# Side-chain changes in a minibinder against Immunity protein 50

The surface that this binder covered on Immunity protein 50, from Cytophagales, consisted of an exposed β-strand, the loops nearby and part of a second strand. It offered backbone groups for hydrogen bonding among a mixture of hydrophobic and charged side chains.

Target sequence: MEIELEELLSNYVVGDGQISTLKINLDYHDDSKSTTTVELFIRKRAKKDKLEKCKIELQFEKVIEVGISEDFGSSYYSDITLVKQENGSYYFSLDPYGNTGQPHADDNLVITAKSLYIHIEGKKAASDIKS

Starting sequence of the 94-residue minibinder: MEEELDKELKKFSKVSSKLPGSLTRNFEYKRIGDSVLLKASAEADGEKESVEIILKPEEQTPENFSKFFDLMREIFKSKTEVALNKFKAKEKKQ

Modelled complex:
């Protein structure tokens, strides 16, 4: 199910999650072909302050910059930054400095891209497969 | 130009200016159950170099991640140097 960024930020808890997939493909000749896919185990807000486990896919396209200095010793993360910048590009960090919710020069695991597509794995479909 | 490429080697960053030849860098981290798949590759002028490992839970140590990333950086550096040297050689002839 594809969703908009506003719905993700309003109805989901993206922080305190786990990295399932990080796939980075950079083309230094034609930057329109550069992509990054991030899959995360996160939680959806439900009625009565309940949180339901789910998995999201963040598909970044026309990637401008990727900055990584992590060794990936742990797949768990605490805070994130995910914003649409004034120039229309998307800024994402899995290890933000100071946890301000805003881009910072000392952020780690940074992806900047012109396009972002967000897909949520359906809970009912996952339950049907398991049963 | 050379300083920009040094920054790329220290950071997994995209260079905004285009190179005269092709260069790609690819990395994948993927959890498969309790195991982790790590892949890296780079390609310059049709020549590709790659490394892939799967780490079982008991193998997911800082040492083993560091070894993989050292190999990845060597591959990225090697192919970036190929692309940079081709660009520099072309500039010097002009």
């Amino acid at each position: 199910m594809e969703i908009e960024l506003e719905e993700l930020l309003s109805n989901y808890v993206v922080g305190d999650g786990q990295i399932s997939t990080l796939k980075i493909n950079l083309d230094y000749h034609d930057d329109s072909k550069s992509t990054t896919t991030v899959e995360l185990f996160i939680r959806k807000r439900a009625k009565k302050d309940k949180l339901e486990k789910c998995k999201i896919e963040l598909q970044f396209e026309k990637v401008i910059e990727v900055g990584i200095s992590e060794d990936f010793g742990s797949s768990y993360y605490s805070d994130i930054t995910l914003v649409k910048q004034e120039n229309g590009s998307y800024y994402f960090s899995l290890d933000p400095y100071g946890n301000t919710g805003q881009p910072h020069a000392d952020d780690n695991l940074v992806i900047t891209a012109k396009s972002l597509y967000i897909h949520i794995e359906g809970k009912k479909a996952a339950s049907d497969i398991k049963s | 130009m050379e300083e920009e490429l040094d920054k790329e080697l220290k950071k997994f960053s995209k260079v905004s200016s285009k190179l005269p030849g092709s260069l790609t860098r690819n990395f994948e981290y993927k959890r498969i159950g309790d195991s982790v798949l790590l892949k890296a590759s780079a390609e310059a002028d049709g020549e590709k170099e790659s490394v892939e490992i799967i780490l079982k839970p008991e193998e997911q140590t800082p040492e083993n991640f560091s070894k993989f990333f050292d190999l990845m950086r060597e591959i990225f550096k090697s192919k970036t140097e190929v692309a940079l040297n081709k660009f520099k050689a072309k500039e010097k002839k002009q």

All structures and binding outcomes described here were computed, and none was measured in an experiment.

In the starting model, the binder's second strand ran antiparallel to the target's, with binder Arg25, Phe27, Tyr29 and Arg31 forming backbone hydrogen bonds to target Leu26, Ile24, Leu22 and Ser20. A binder loop lay against target Tyr28 and His29, while Phe65 and Phe69, on the binder's second helix, met the target loop from Asp71 to Gly73. Each design was compared with the parent sequence, meaning the best one up to that point.

## 1. L19I

L19I was predicted to leave binding about the same. In the binder's loop, Leu19 had rested against target Tyr28 and made a backbone hydrogen bond to His29. Isoleucine also lay against Tyr28 and bonded to its backbone instead. The two similarly sized hydrophobic residues seemed interchangeable here, and the parent sequence was kept.

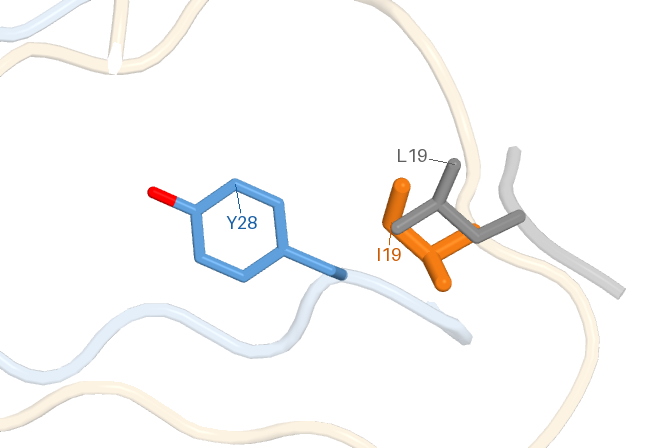
L19I is shown near target Tyr28, with the old side chain in gray, the new one in orange and target residues in blue. Each close-up shows one of several predicted models, with close polar atoms joined by dashes; the discussion ignores those that don't recur across predictions.

## 2. N26M

N26M had little effect on predicted affinity. Asn26, on the binder's second strand, had contacted target Asn25, and the longer methionine reached Lys23 as well. Extra contact with these polar residues apparently offered little, so the change was not kept.

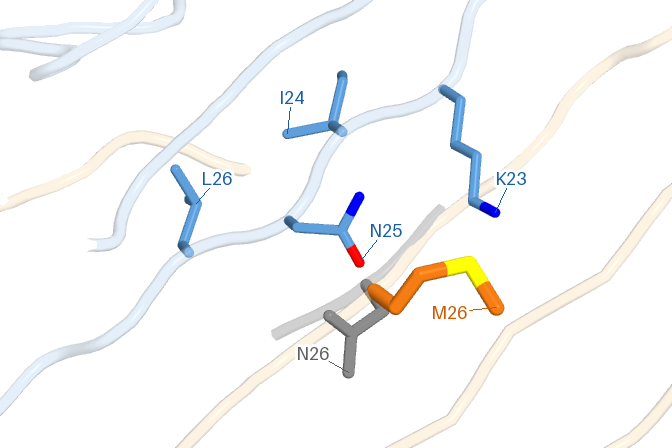
N26M is shown with target Lys23, Ile24, Asn25 and Leu26.

## 3. L19V+P20R+L23A

L19V+P20R+L23A gave a large predicted loss, and the binder could no longer be placed reliably. Both binder leucines had lain against target Tyr28, while Pro20 had only grazed His29. Shortening the leucines may have uncovered the tyrosine, and removing proline may have loosened the loop, but these effects could not be separated. The design was dropped.

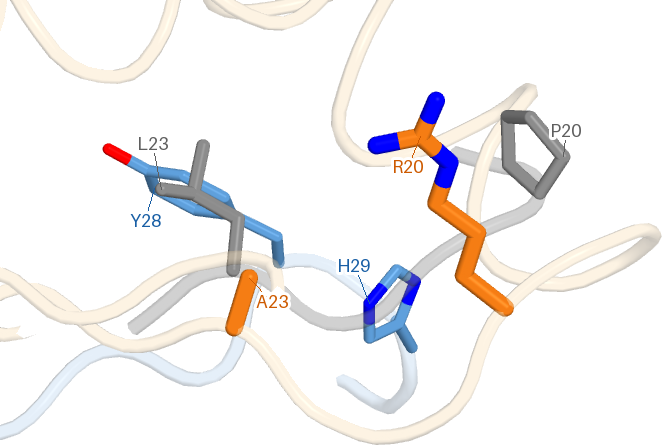
L23A and P20R are shown near target Tyr28 and His29.

## 4. K18R+F27H+Y29A

K18R+F27H+Y29A was predicted to weaken binding sharply, leaving no dependable model of the complex. Binder Lys18 had been marginal to the interface, but Phe27 had contacted target Leu22, and Tyr29 had covered Ile19 and Phe72. A more polar histidine and a small alanine would shield this hydrophobic patch poorly. That was a plausible cause, although no change was tested alone, and none was kept.

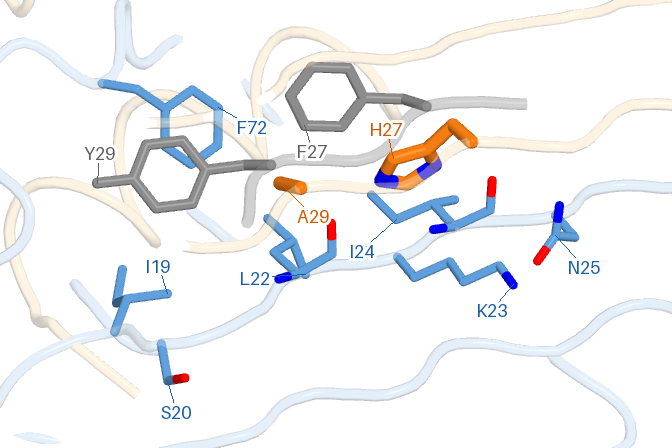
F27H and Y29A are laid onto the earlier pose, near target Ile19, Leu22, Ile24 and Phe72.

## 5. E28R+K30Q+F69E

E28R+K30Q+F69E was expected to reduce affinity greatly, and the binder adopted a different pose. Binder Glu28 had lain beside target Lys23, Lys30 near Ser20 and Thr21, and Phe69 against Asp71 and Phe72. Now Arg28 formed a salt bridge with target Glu65, Gln30 touched the same residue, and Glu69 hydrogen-bonded to Tyr28.

Placing like charges beside target Lys23 and Asp71 may have disfavored the original arrangement. The new contacts did not compensate, and the parent sequence stayed.

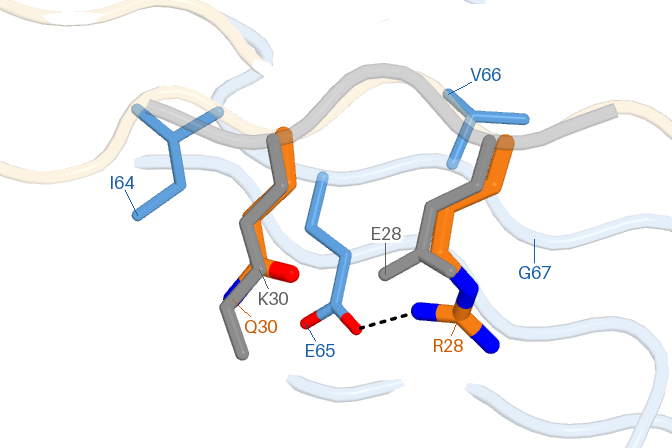
E28R and K30Q are shown near target Ile64 to Gly67, with the old binder laid onto the new pose.

## 6. E28W

E28W alone produced a large predicted loss, with no reliable placement of the binder. It put a bulky ring where binder Glu28 had met target Lys23. Neither tryptophan nor the earlier arginine could offer that lysine a negative charge, which suggested that the acid mattered, though crowding was also possible. Glu28 was retained.

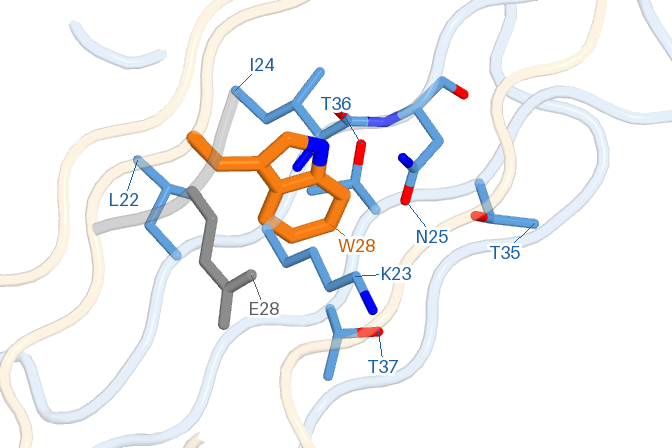
E28W is laid onto the earlier pose, near target Leu22 to Asn25 and Thr35 to Thr37.

## 7. F69Y

F69Y was predicted to strengthen binding. Like phenylalanine, the tyrosine on the binder's helix rested against target Asp71 and Phe72. Elsewhere, binder Tyr29 gained a hydrogen bond to the backbone of target Gly73. A ring with a polar tip may suit this partly aromatic, partly acidic loop, although the new hydroxyl showed no bond of its own. This design became the parent sequence.

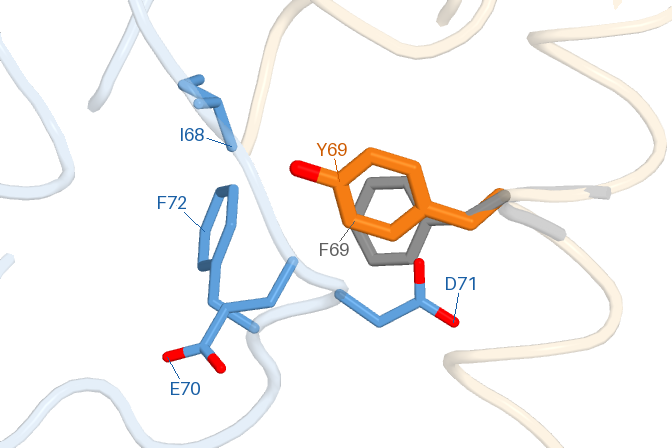
F69Y is shown with target Ile68, Glu70, Asp71 and Phe72.

## 8. L23Y

Predicted binding held steady with L23Y. The new tyrosine in the binder's loop kept leucine's side-chain contact and backbone hydrogen bond with target Tyr28, while binder Asn26 lost a hydrogen bond to target Asn25. There seemed to be room for a ring but no reward for it, so Leu23 stayed.

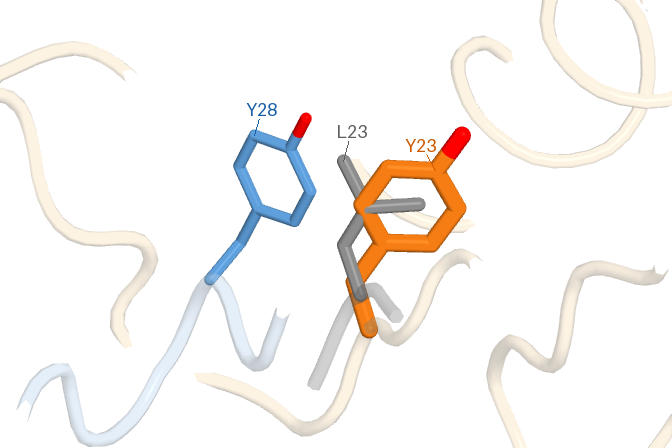
L23Y is shown beside target Tyr28.

## 9. K14Q+V15Y+F27R

K14Q+V15Y+F27R made little difference to expected affinity. Binder Lys14 had contacted target Asp31, Ile64 and Ser34, and Val15 had brushed Tyr28, but neither replacement made lasting contact. Arg27 preserved the backbone bond and side-chain contact with target Ile24 while giving up Phe27's contacts with Leu22 and Phe72.

Other contacts shifted too: binder Leu9 reached target Tyr28, and binder Tyr29 lost its bond to Gly73. Arginine's long aliphatic stem may have partly replaced the ring. The changes were not carried forward.

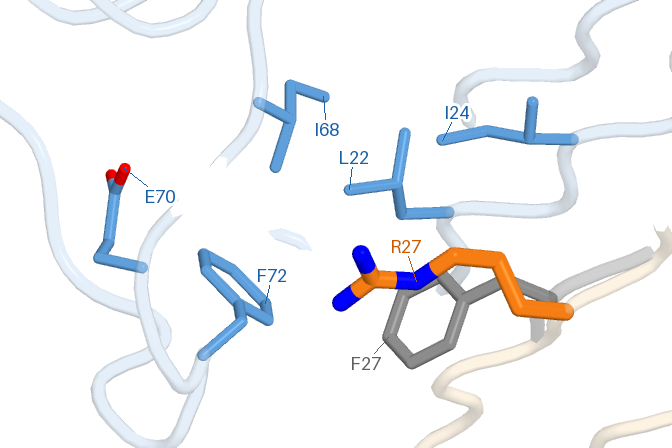
F27R is shown with target Leu22, Ile24, Ile68, Glu70 and Phe72.

## 10. K30E

K30E was predicted to weaken binding severely, and the model settled on no trustworthy pose. Binder Lys30 had only skimmed target Ser20 and Thr21, so its contacts did not explain the result. The target is acidic overall, and the positive charge, also removed in design 5, may have helped at longer range. Lys30 was retained.

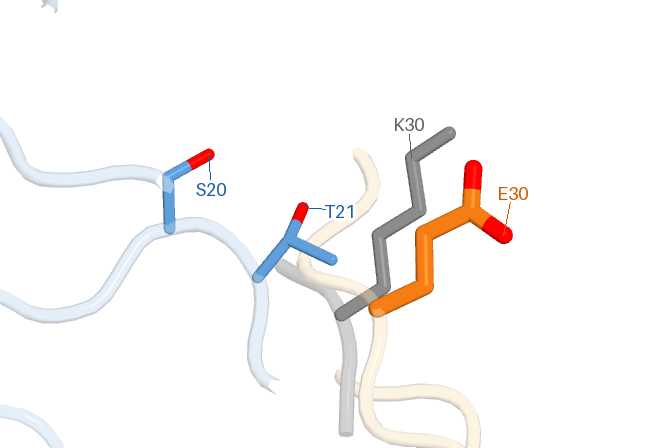
K30E is laid onto the earlier pose, near target Ser20 and Thr21.

## 11. V15K

V15K was neutral for predicted binding. Valine in the binder's loop had made slight contact with target Tyr28, and lysine found no consistent partner. Binder Arg25 gained a hydrogen bond to Tyr28, without evident benefit, and the parent sequence was unchanged.

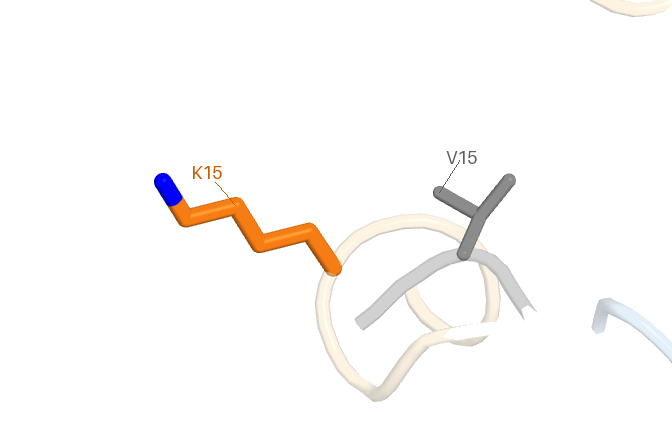
V15K is shown with the old binder laid onto the new pose and no target residue close enough to draw.

## 12. V15L

With V15L, expected affinity stayed level. Leucine, like valine, only brushed target Tyr28. Binder position 15 appeared too peripheral for either charge or added hydrophobic bulk to matter, and the change was set aside.

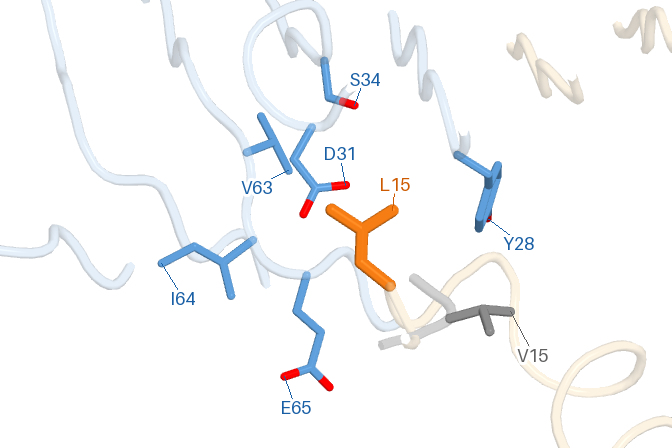
V15L is shown with target Tyr28, Asp31, Ser34 and Val63 to Glu65.

## 13. S22V+F27L+E28L

A large predicted loss followed S22V+F27L+E28L, and the binder's position became uncertain. Binder Ser22 had made little contact with target His29, whereas Phe27 had covered Leu22, Ile24 and Phe72, and Glu28 had met Lys23. Removing that acid again accompanied a poor result, consistent with design 6, although the other changes may have contributed. The design was discarded.

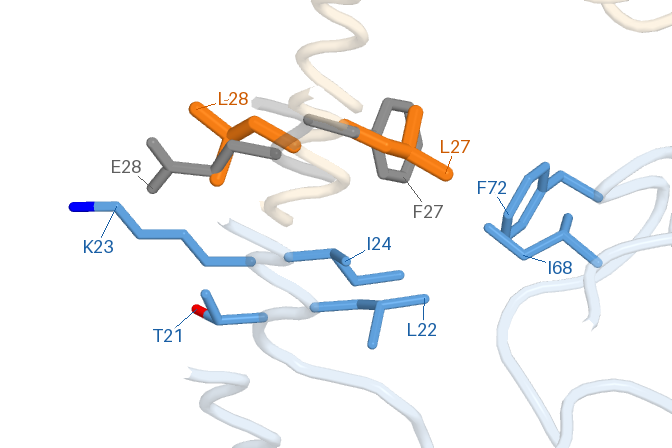
F27L and E28L are shown with target Thr21 to Ile24, Ile68 and Phe72.

## 14. R31Q

R31Q was predicted neither to strengthen nor to weaken binding appreciably. The binder kept its backbone hydrogen bond to target Ser20, while the side-chain contact moved from Gln18 to Ser20. Binder Tyr29 lost its bond to target Gly73, which suggested that this bond alone did not account for design 7. Backbone pairing seemed more important than charge at position 31, and arginine stayed.

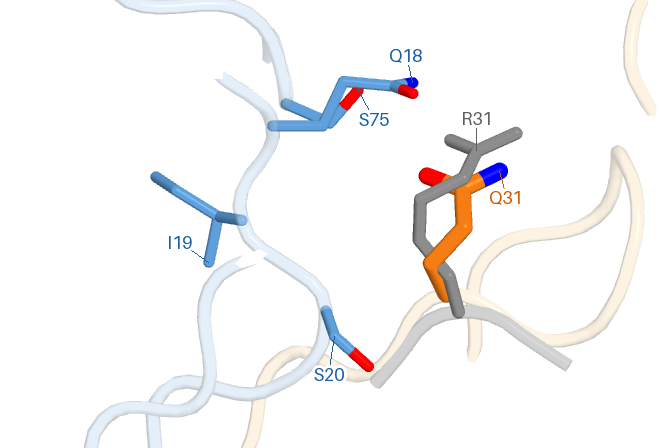
R31Q is shown with target Gln18, Ile19, Ser20 and Ser75.

## 15. S13I+L19F+F65R

S13I+L19F+F65R was expected to enhance affinity. On the binder's first strand, Ile13 lost serine's backbone hydrogen bonds to target Tyr28 and Val66. In the loop, Leu19 had only grazed target Tyr28 and His29 in the parent's model, whereas Phe19 lay against Tyr28 and made backbone hydrogen bonds to both. On the helix, Arg65 kept phenylalanine's contact with target Gly73 and added a salt bridge to Asp71.

Binder Tyr69 also gained a hydrogen bond to the Asp71 backbone. Meanwhile, binder Phe27, Tyr29 and Tyr69 lost their links to target Leu22, Gly73 and Phe72, respectively. Aromatic contact and charge pairing were both plausible sources of the gain, but neither was isolated. All three changes entered the parent sequence.

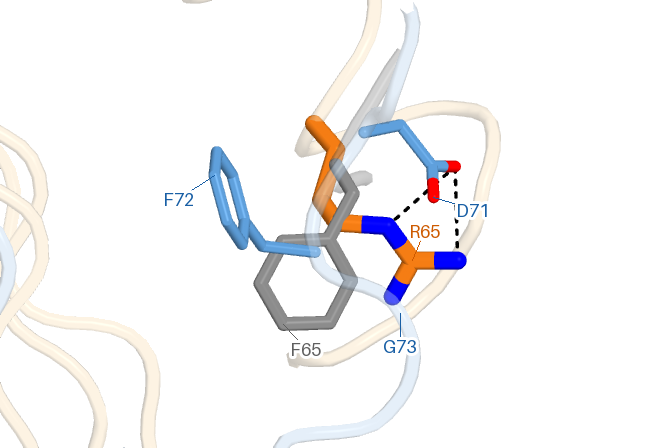
F65R is shown with target Asp71, Phe72 and Gly73.

## 16. N26S

N26S brought no appreciable change in predicted binding. Serine contacted target Asn25, as asparagine and methionine had. This side of the binder's strand appeared indifferent to size and polarity within that range, and Asn26 was kept.

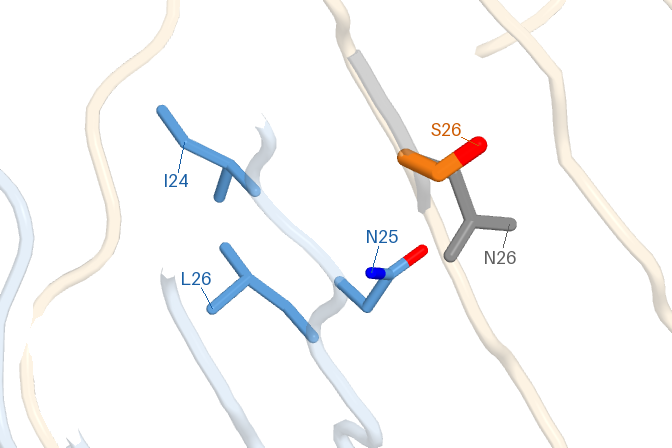
N26S is shown with target Ile24, Asn25 and Leu26.

## 17. V15K

V15K, now on the newer parent sequence, again left expected affinity about the same. Valine had brushed target Ile64, and lysine came close to Asp31 as well, without forming a salt bridge. Binder Lys14 lost its backbone hydrogen bond to target Val66. Mere proximity to an acid apparently added little, and the change was not kept.

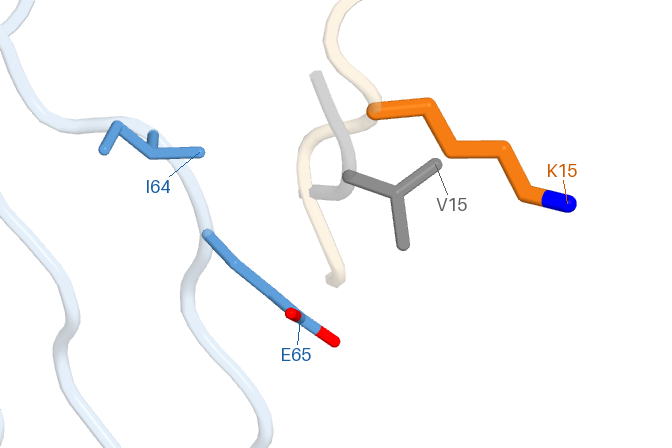
V15K is shown near target Ile64 and Glu65.

## What the predictions favor on this target

The best sequence was design 15, carrying S13I+L19F+F65R+F69Y. It was predicted to bind more strongly than the starting design, and its interface was modelled with confidence.

Final sequence: MEEELDKELKKFIKVSSKFPGSLTRNFEYKRIGDSVLLKASAEADGEKESVEIILKPEEQTPENRSKFYDLMREIFKSKTEVALNKFKAKEKKQ

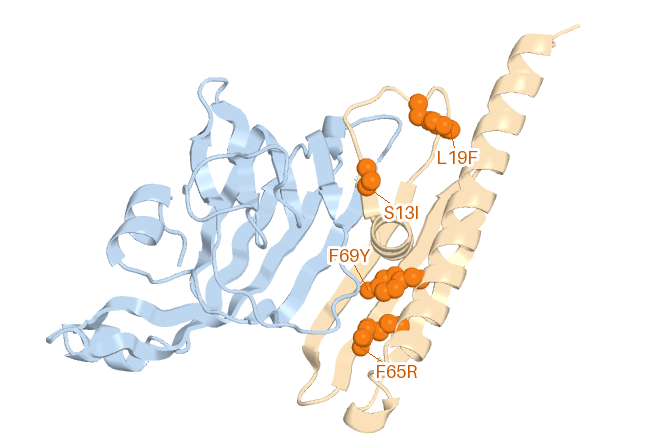
The final complex is shown with the target in pale blue, the binder in pale orange and the side chains that differ from the start as orange spheres.

The predictions favored a binder strand paired with the target backbone from Ser20 to Leu26. Aromatic residues at binder positions 27 and 29 covered target Ile19, Ile24 and Phe72, although arginine was tolerated at 27 in one combination. Glu28 beside target Lys23 and the neighboring binder Lys30 were best left alone.

At one end of this strand, the models favored sizeable hydrophobic or aromatic side chains at binder positions 19 and 23, against target Tyr28. Nearby, binder Lys14 formed a salt bridge with target Asp31 in the final model. At the target's Asp71 loop, tyrosine was preferred to phenylalanine at binder position 69, and arginine at 65 supplied a complementary charge, though its benefit was never tested alone.

Binder positions 15, 26 and 31 accepted the changes tried without predicted gain. The changes to avoid were replacing Glu28, making position 30 acidic, and combinations that stripped side-chain cover from target Tyr28 or from the hydrophobic patch around Phe72.